The target was the XkdN-like protein from Bacillales.

Target sequence: MSKRLTVTDLLKEKEKYVMKDNVTEELYIERLDATITIQKPSRSLVLEAHGIEEEGGSDIFLIYNSVTEPNLKDAELQKAFDCKEPTDIVEKVFSPGEIVTIAQYGLSLAGYSDSVKRVKDLKN

Starting minibinder sequence: GEFAERLDGREFRYYYRRIMSSENAREAFREFRRRYGRLSEEEFEELVERFADRQLRNRRGSKAFSRISEDDLRYMVRRYLRRYLQ

This is the structural model for those sequences.
Amino acid sequence: MSKRLTVTDLLKEKEKYVMKDNVTEELYIERLDATITIQKPSRSLVLEAHGIEEEGGSDIFLIYNSVTEPNLKDAELQKAFDCKEPTDIVEKVFSPGEIVTIAQYGLSLAGYSDSVKRVKDLKN
Amino acid sequence: GEFAERLDGREFRYYYRRIMSSENAREAFREFRRRYGRLSEEEFEELVERFADRQLRNRRGSKAFSRISEDDLRYMVRRYLRRYLQ
Repeated sequence: MSKRLTVTDLLKEKEKYVMKDNVTEELYIERLDATITIQKPSRSLVLEAHGIEEEGGSDIFLIYNSVTEPNLKDAELQKAFDCKEPTDIVEKVFSPGEIVTIAQYGLSLAGYSDSVKRVKDLKN
Repeated sequence: GEFAERLDGREFRYYYRRIMSSENAREAFREFRRRYGRLSEEEFEELVERFADRQLRNRRGSKAFSRISEDDLRYMVRRYLRRYLQ
């Protein structure tokens, strides 16, 4: 049973309802048996990534700039994987399916998901 | 409209690329303001539509980004541009 969000709710528990800038999330990658950490992408990063014209480039750019652990910008890592461009690392570390899913979680963390539904469309 | 005549396709693409790049955005906005002056609300909304249209045309091969609605994209573009051009 859902409740109606009220002004009192917002005033009483402001910290709970305020969007935060430094939100992170850990994702488990089954193939690697390890976790990675993503940071909430900014509106500017989302727009910059969305504007990339190369096929698949939006997801790769978003991941490259949102994953904070492991540090994909690490120089030794880049060299070890023979990266010609900094973002090459993304496809060298993650599979195509993982890239799609990580990007989906990144955008969801930024609030761009199917998280809002009409009340009449709810199912039990 | 009249703004479209002042900002042709080549000039639009020049500013679009620079404004949407985090490395160049501040200087590009400054240059834009100097060249085109303060935009009317109608002119500003025309620019928002052109930026959003460009973004929509370039949406390729991304299931994640395809979930951003046209309205959400336009809203994001408007807020981004208003931050610097108003």

All structures and binding outcomes described here were computed predictions, and none was measured experimentally.

## Mutant 1: Met20Tyr/Ile68Asn

The predicted outcome of Met20Tyr/Ile68Asn was, in a word, worse. In the starting design, which remained the running best, Met20 in binder helix 2 lay against target Leu47, and the loop residue Ile68 against target Tyr112. The mutant could not be placed reliably on the target. A polar asparagine may have been a poor partner for the tyrosine ring, although the two mutations were not separated.

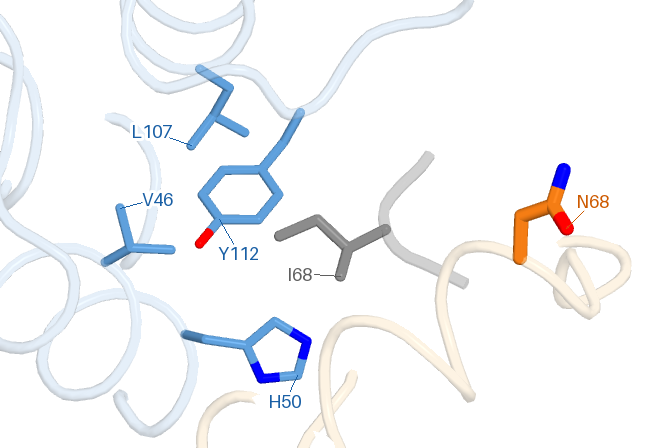
Ile68Asn overlaid on the earlier pose near target His50 and Tyr112, with the old side chain gray, the new one orange and target residues blue. Throughout, dashed lines are the polar contacts of just the one model drawn; the text counts only contacts that most of the models share.

## Mutant 2: Asn58Asp/Lys63Asn

Asn58Asp/Lys63Asn underperformed the running best in predicted binding. Asn58, in binder helix 4, had rested on target Glu53 and hydrogen-bonded to it, whereas Lys63 in helix 5 only grazed target Gln104. No dependable complex emerged. Repulsion between the new aspartate and the target glutamate was a plausible cause, though the lost lysine may have contributed.

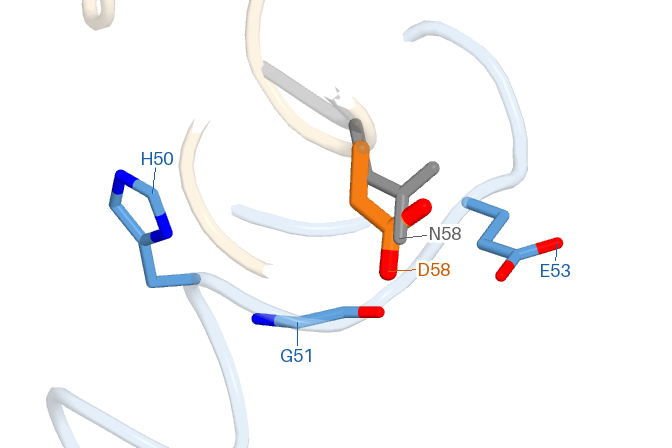
Asn58Asp overlaid on the earlier pose beside target His50, Gly51 and Glu53.

## Mutant 3: Phe65Ile/Tyr80Ser

Phe65Ile/Tyr80Ser was expected to bind more loosely than the running best. Phe65, in binder helix 5, had nestled among target Val46, Ala49, His50, Ser58, Leu62 and Leu107, while Tyr80 in helix 6 covered target Leu47. The mutant's position was uncertain, but both mutations replaced a ring with a smaller side chain and probably sacrificed nonpolar packing.

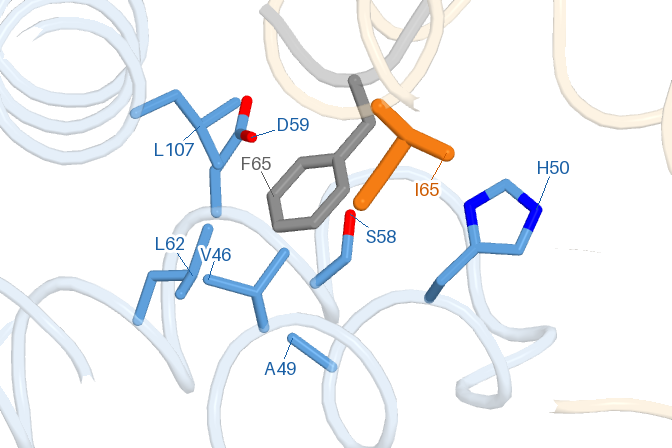
Phe65Ile with target Val46, Ala49, His50, Leu62 and Leu107.

## Mutant 4: Ser22Asp

In the Ser22Asp mutant, predicted recognition of the target was poorer. The serine, in a binder loop, had formed a hydrogen bond with target Glu48, and no convincing arrangement was found after its replacement. A charged aspartate side chain cannot donate that bond, so an attraction had probably become a repulsion between carboxylates.

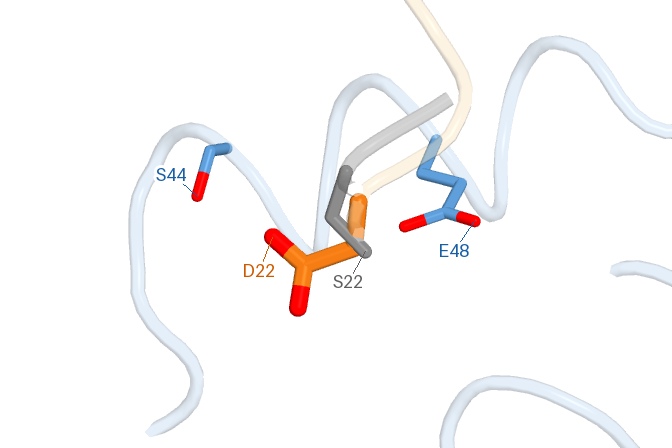
Ser22Asp with target Ser44 and Glu48.

## Mutant 5: Leu73Arg

Put briefly, the prediction for Leu73Arg was worse. Leu73, in binder helix 6, had leaned on target His50, and the mutant's contacts could not be assigned with confidence. A long, charged arginine presumably fitted poorly where a compact hydrophobic group had met the histidine ring.

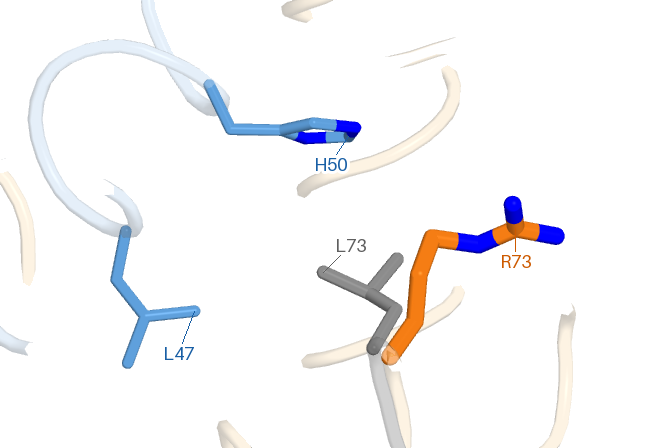
Leu73Arg overlaid on the earlier pose near target Leu47 and His50.

## Mutant 6: Phe65Lys/Arg79Asn

The modelled binding of Phe65Lys/Arg79Asn fell short of the running best, and no trustworthy pose was obtained. Arg79, in binder helix 6, had lain against target Arg43 despite their like charges. Any relief from removing that charge may have been outweighed by introducing lysine at the largely nonpolar site of binder Phe65, but the individual effects were unresolved.

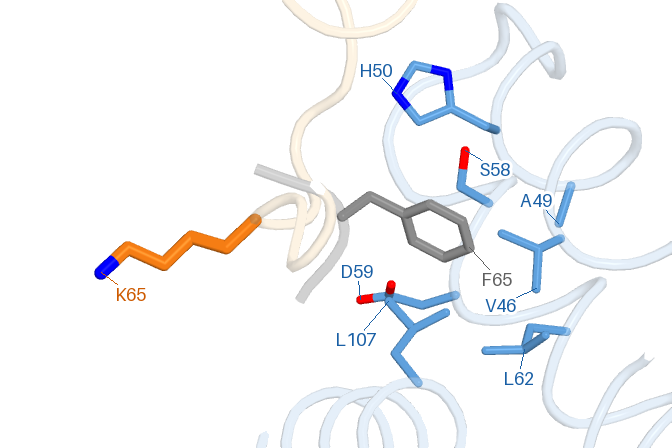
Phe65Lys overlaid on the earlier pose among target Val46, His50, Leu62 and Leu107.

## Mutant 7: Lys63Pro

Lys63Pro was expected to bind on a par with the running best. The lysine, in binder helix 5, had made only glancing contact with target Gln104, while the proline settled against target Val100. Proline is often tolerated near the start of a helix, which may explain why the exchange was accommodated. It was not carried forward.

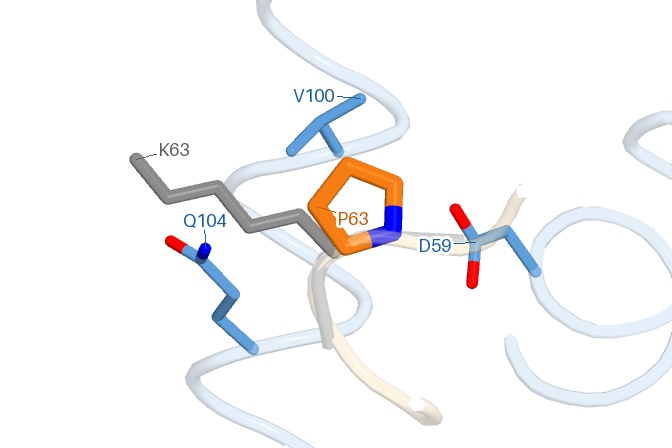
Lys63Pro with target Asp59, Val100 and Gln104.

## Mutant 8: Met20Phe/Tyr75Asp

With Met20Phe/Tyr75Asp, predicted recognition of the target was essentially unchanged. Binder Phe20 kept the contact with target Leu47, consistent with one hydrophobic group standing in for another, and position 75 in helix 6 had no persistent target contact before or after.

Nearby, binder Gln55 gained a backbone hydrogen bond to target His50, while binder Arg59 lost its bond to that histidine. Binder Asn58 switched its hydrogen bond from target Glu53 to the backbone of target Gly51. These changes may have offset one another, and the starting design was retained.

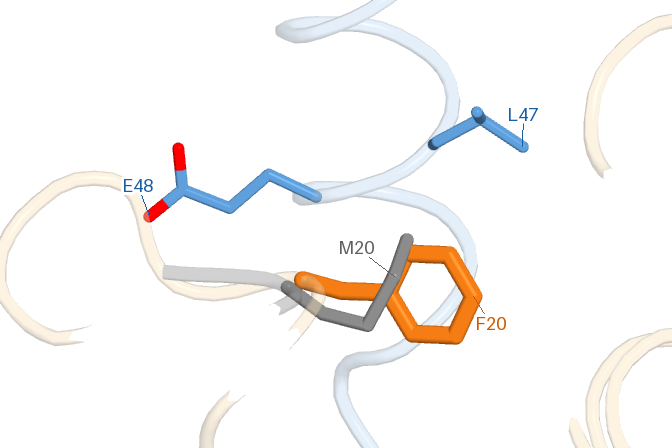
Met20Phe with target Leu47 and Glu48.

## Mutant 9: Arg60Gln/Gly61Ile

The computed result for Arg60Gln/Gly61Ile was, in short, worse. In this binder loop, Arg60 had only brushed target Glu53 and Gly56, and Gly61 had no steady partner. These sparse contacts did not explain the result, and the mutant's placement was unreliable. The loop may have needed the flexibility of glycine or a positive charge near the target's acidic residues.

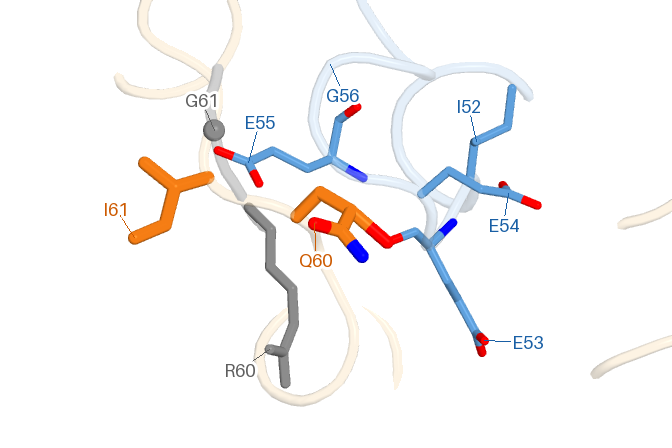
Arg60Gln/Gly61Ile with target Ile52 through Gly56.

## Mutant 10: Phe65Tyr/Met76Phe

Phe65Tyr/Met76Phe trailed the running best in predicted binding and gave no well-defined complex. Met76, in binder helix 6, had fitted among target Arg43, Val46, Leu47 and Tyr112, where a rigid ring might adapt less readily than methionine. Tyrosine at binder position 65 also brought a hydroxyl to a mostly hydrophobic site. Either change could have been responsible.

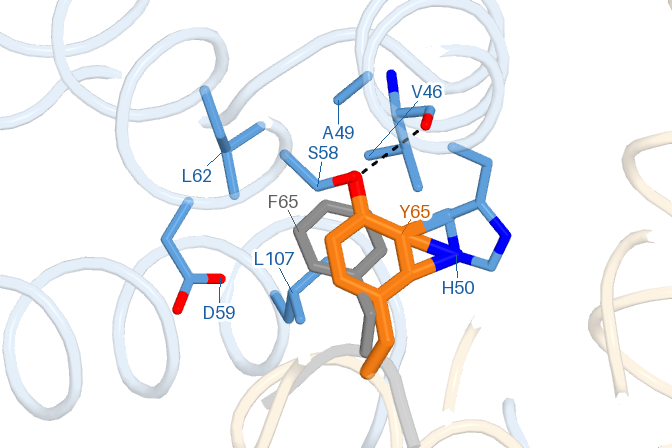
Phe65Tyr with target Ala49, His50, Ser58, Leu62 and Leu107.

## Mutant 11: Phe65Trp/Leu73Phe

For Phe65Trp/Leu73Phe, the prediction was looser binding than the running best. Both original binder residues had touched target His50, so enlarging them together may have crowded the histidine. Without a credible pose for the mutant, this remained an inference.

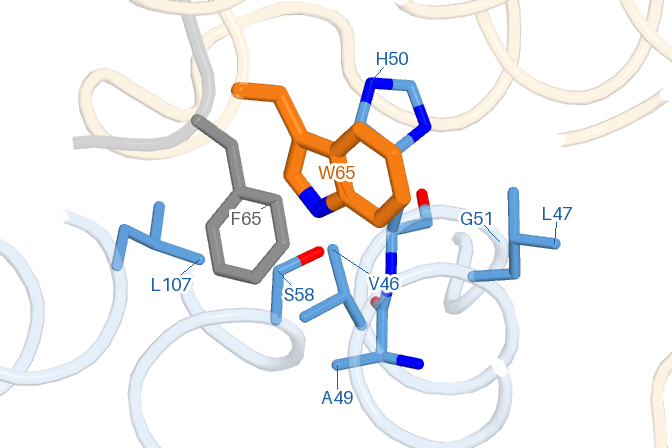
Phe65Trp overlaid on the earlier pose near target Val46, His50, Ser58 and Leu107.

## Mutant 12: Tyr80Glu

In the Tyr80Glu mutant, predicted recognition of the target was better. Like the tyrosine before it, the glutamate in binder helix 6 lay against target Leu47, but it also formed a salt bridge with target Arg43. Its methylene groups apparently preserved enough packing while its carboxylate complemented the arginine. Although binder Met20 largely lost contact with target Leu47, this mutant became the running best.

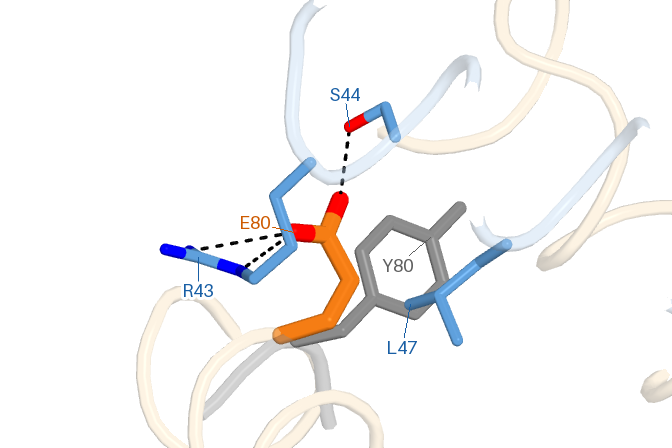
Tyr80Glu with target Arg43, Ser44 and Leu47.

## Mutant 13: Met20Tyr/Arg79Asn

Met20Tyr/Arg79Asn, made on the Glu80 background, could be summed up as far worse in prediction. Binder Met20 had only skimmed target Leu47 and Glu48, and binder Arg79 still lay against target Arg43. The mutant could not be positioned with confidence, leaving the size of the decline unexplained. Both mutations had appeared in earlier unfavorable pairs, but neither had been examined alone.

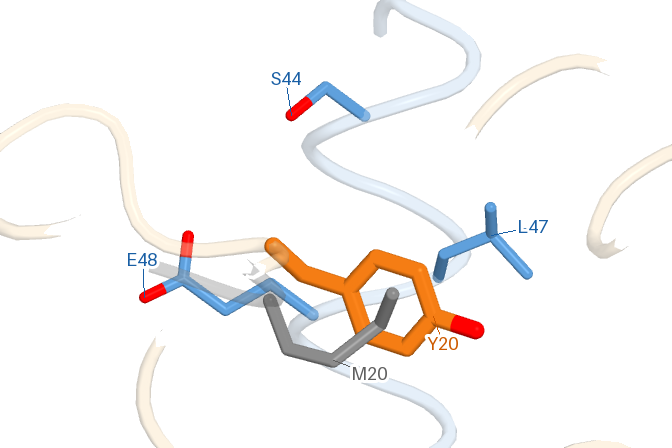
Met20Tyr with target Ser44, Leu47 and Glu48.

## Mutant 14: Ala25Lys/Arg54Tyr

Ala25Lys/Arg54Tyr outperformed the running best in predicted binding by a wide margin and replaced it. In binder helix 3, Ala25 had no steady target contact, and Lys25 only just reached target Ser44. In helix 4, Arg54 had formed a salt bridge with target Glu53, whereas Tyr54 found no lasting partner.

The mutated residues' own contacts therefore did not explain the gain. Elsewhere, binder Met20 returned to target Leu47, and binder Gln55 and Arg59 closed against target Gly51, whose lack of a side chain permits a near approach. The pair may have seated the binder more snugly, but neither mutation could be credited alone.

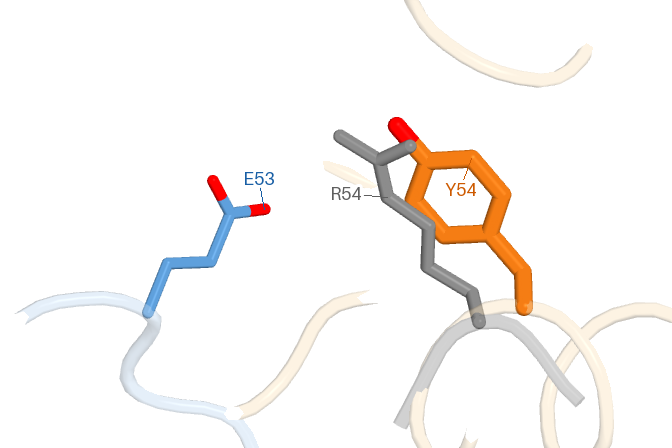
Arg54Tyr with target Glu53.

## Mutant 15: Leu56Val

Leu56Val was expected to bind less tightly than the new running best and was set aside. Leu56, in binder helix 4, had lightly touched target His50, while valine made no sustained contact. Binder Arg59 also lost its packing against target Gly51, and the hydrogen bond between the backbones of binder Arg60 and target Ile52 disappeared. Valine, shorter and less suited to helices, may have shifted the adjoining loop.

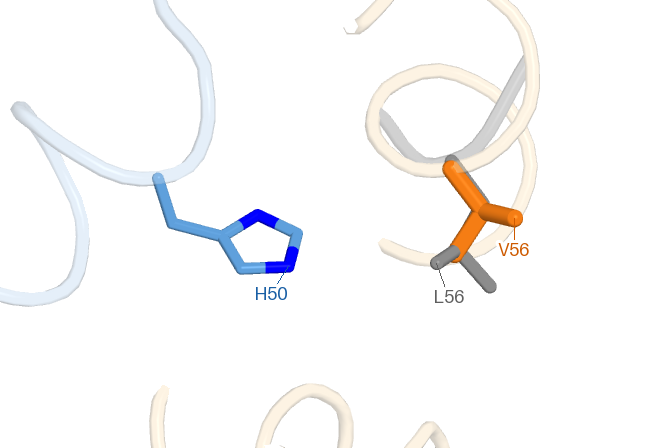
Leu56Val with target His50.

## Mutant 16: Leu73Thr

With Leu73Thr, predicted recognition of the target was far poorer, and the mutation was not kept. The leucine in binder helix 6 had rested on target His50, which threonine scarcely reached. Binder Arg59 lost its hydrogen bond to that histidine, and both it and binder Gln55 ceased packing against target Gly51.

New contacts evidently did not compensate: binder Tyr16 met target Gly51, while target Glu53 gained a salt bridge from binder Arg17 and a hydrogen bond from binder Tyr54. Together with Leu73Arg, this suggested that the position needed a hydrophobic side chain of about leucine's size.

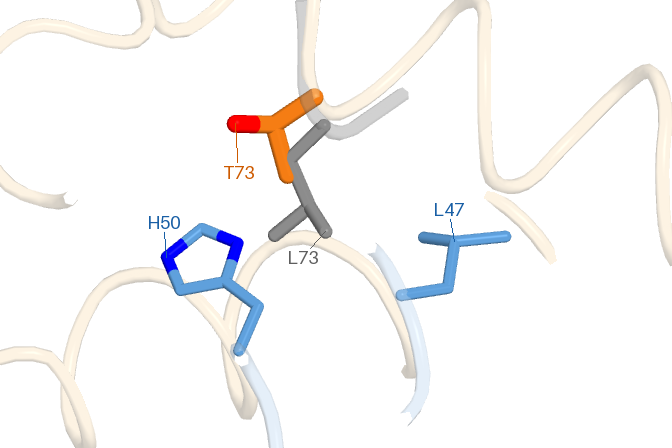
Leu73Thr with target Leu47 and His50.

## The resulting design and the target's preferences

The best design overall carried Ala25Lys/Arg54Tyr/Tyr80Glu and was predicted to bind far better than the starting design.

Final sequence: GEFAERLDGREFRYYYRRIMSSENKREAFREFRRRYGRLSEEEFEELVERFADYQLRNRRGSKAFSRISEDDLRYMVRRELRRYLQ

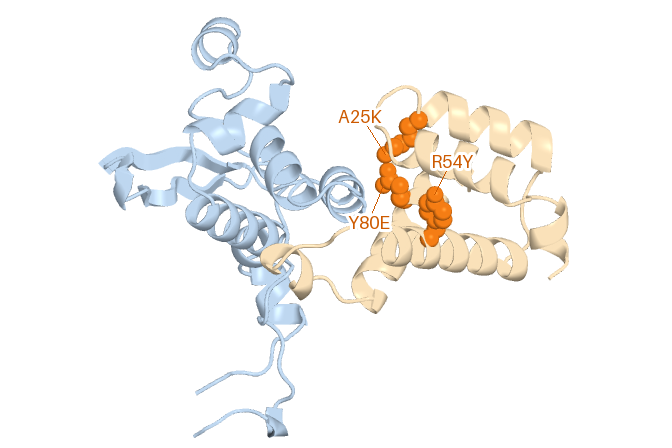
The whole final complex, with the target pale blue, the binder pale orange and side chains that differ from the start as orange spheres.

The predictions favored a hydrophobic core around target Leu47 and His50. In the confidently modelled final complex, binder Phe65, Ile68 and Leu73 met the histidine, and binder Met20, Met76 and Val77 met the leucine. The case for leucine at position 73 was the most direct, resting on single mutations. Phenylalanine also appeared preferable at 65, although every replacement came with a second change. Position 20 accepted methionine or phenylalanine.

Around this core, the predictions favored complementary polar groups. Glutamate at binder position 80 paired with target Arg43 and, in the final design, hydrogen-bonded to target Ser44. Binder Gln55 and Arg59 hydrogen-bonded to target His50, binder Ser62 to target Asp59, and binder Arg67 to target Ser108. Binder Leu56 seemed to support the backbone bond between binder Arg60 and target Ile52, while Lys25 and Tyr54 in the binder were supported only as a pair.

The predictions disfavored aspartate facing a target glutamate, at binder position 22 and possibly 58, as well as valine at 56 and a charged or small polar residue at 73. Less certainly, because the evidence came from paired mutations, they argued against tyrosine at 20, asparagine at 79 and alteration of the binder's Arg60–Gly61 loop.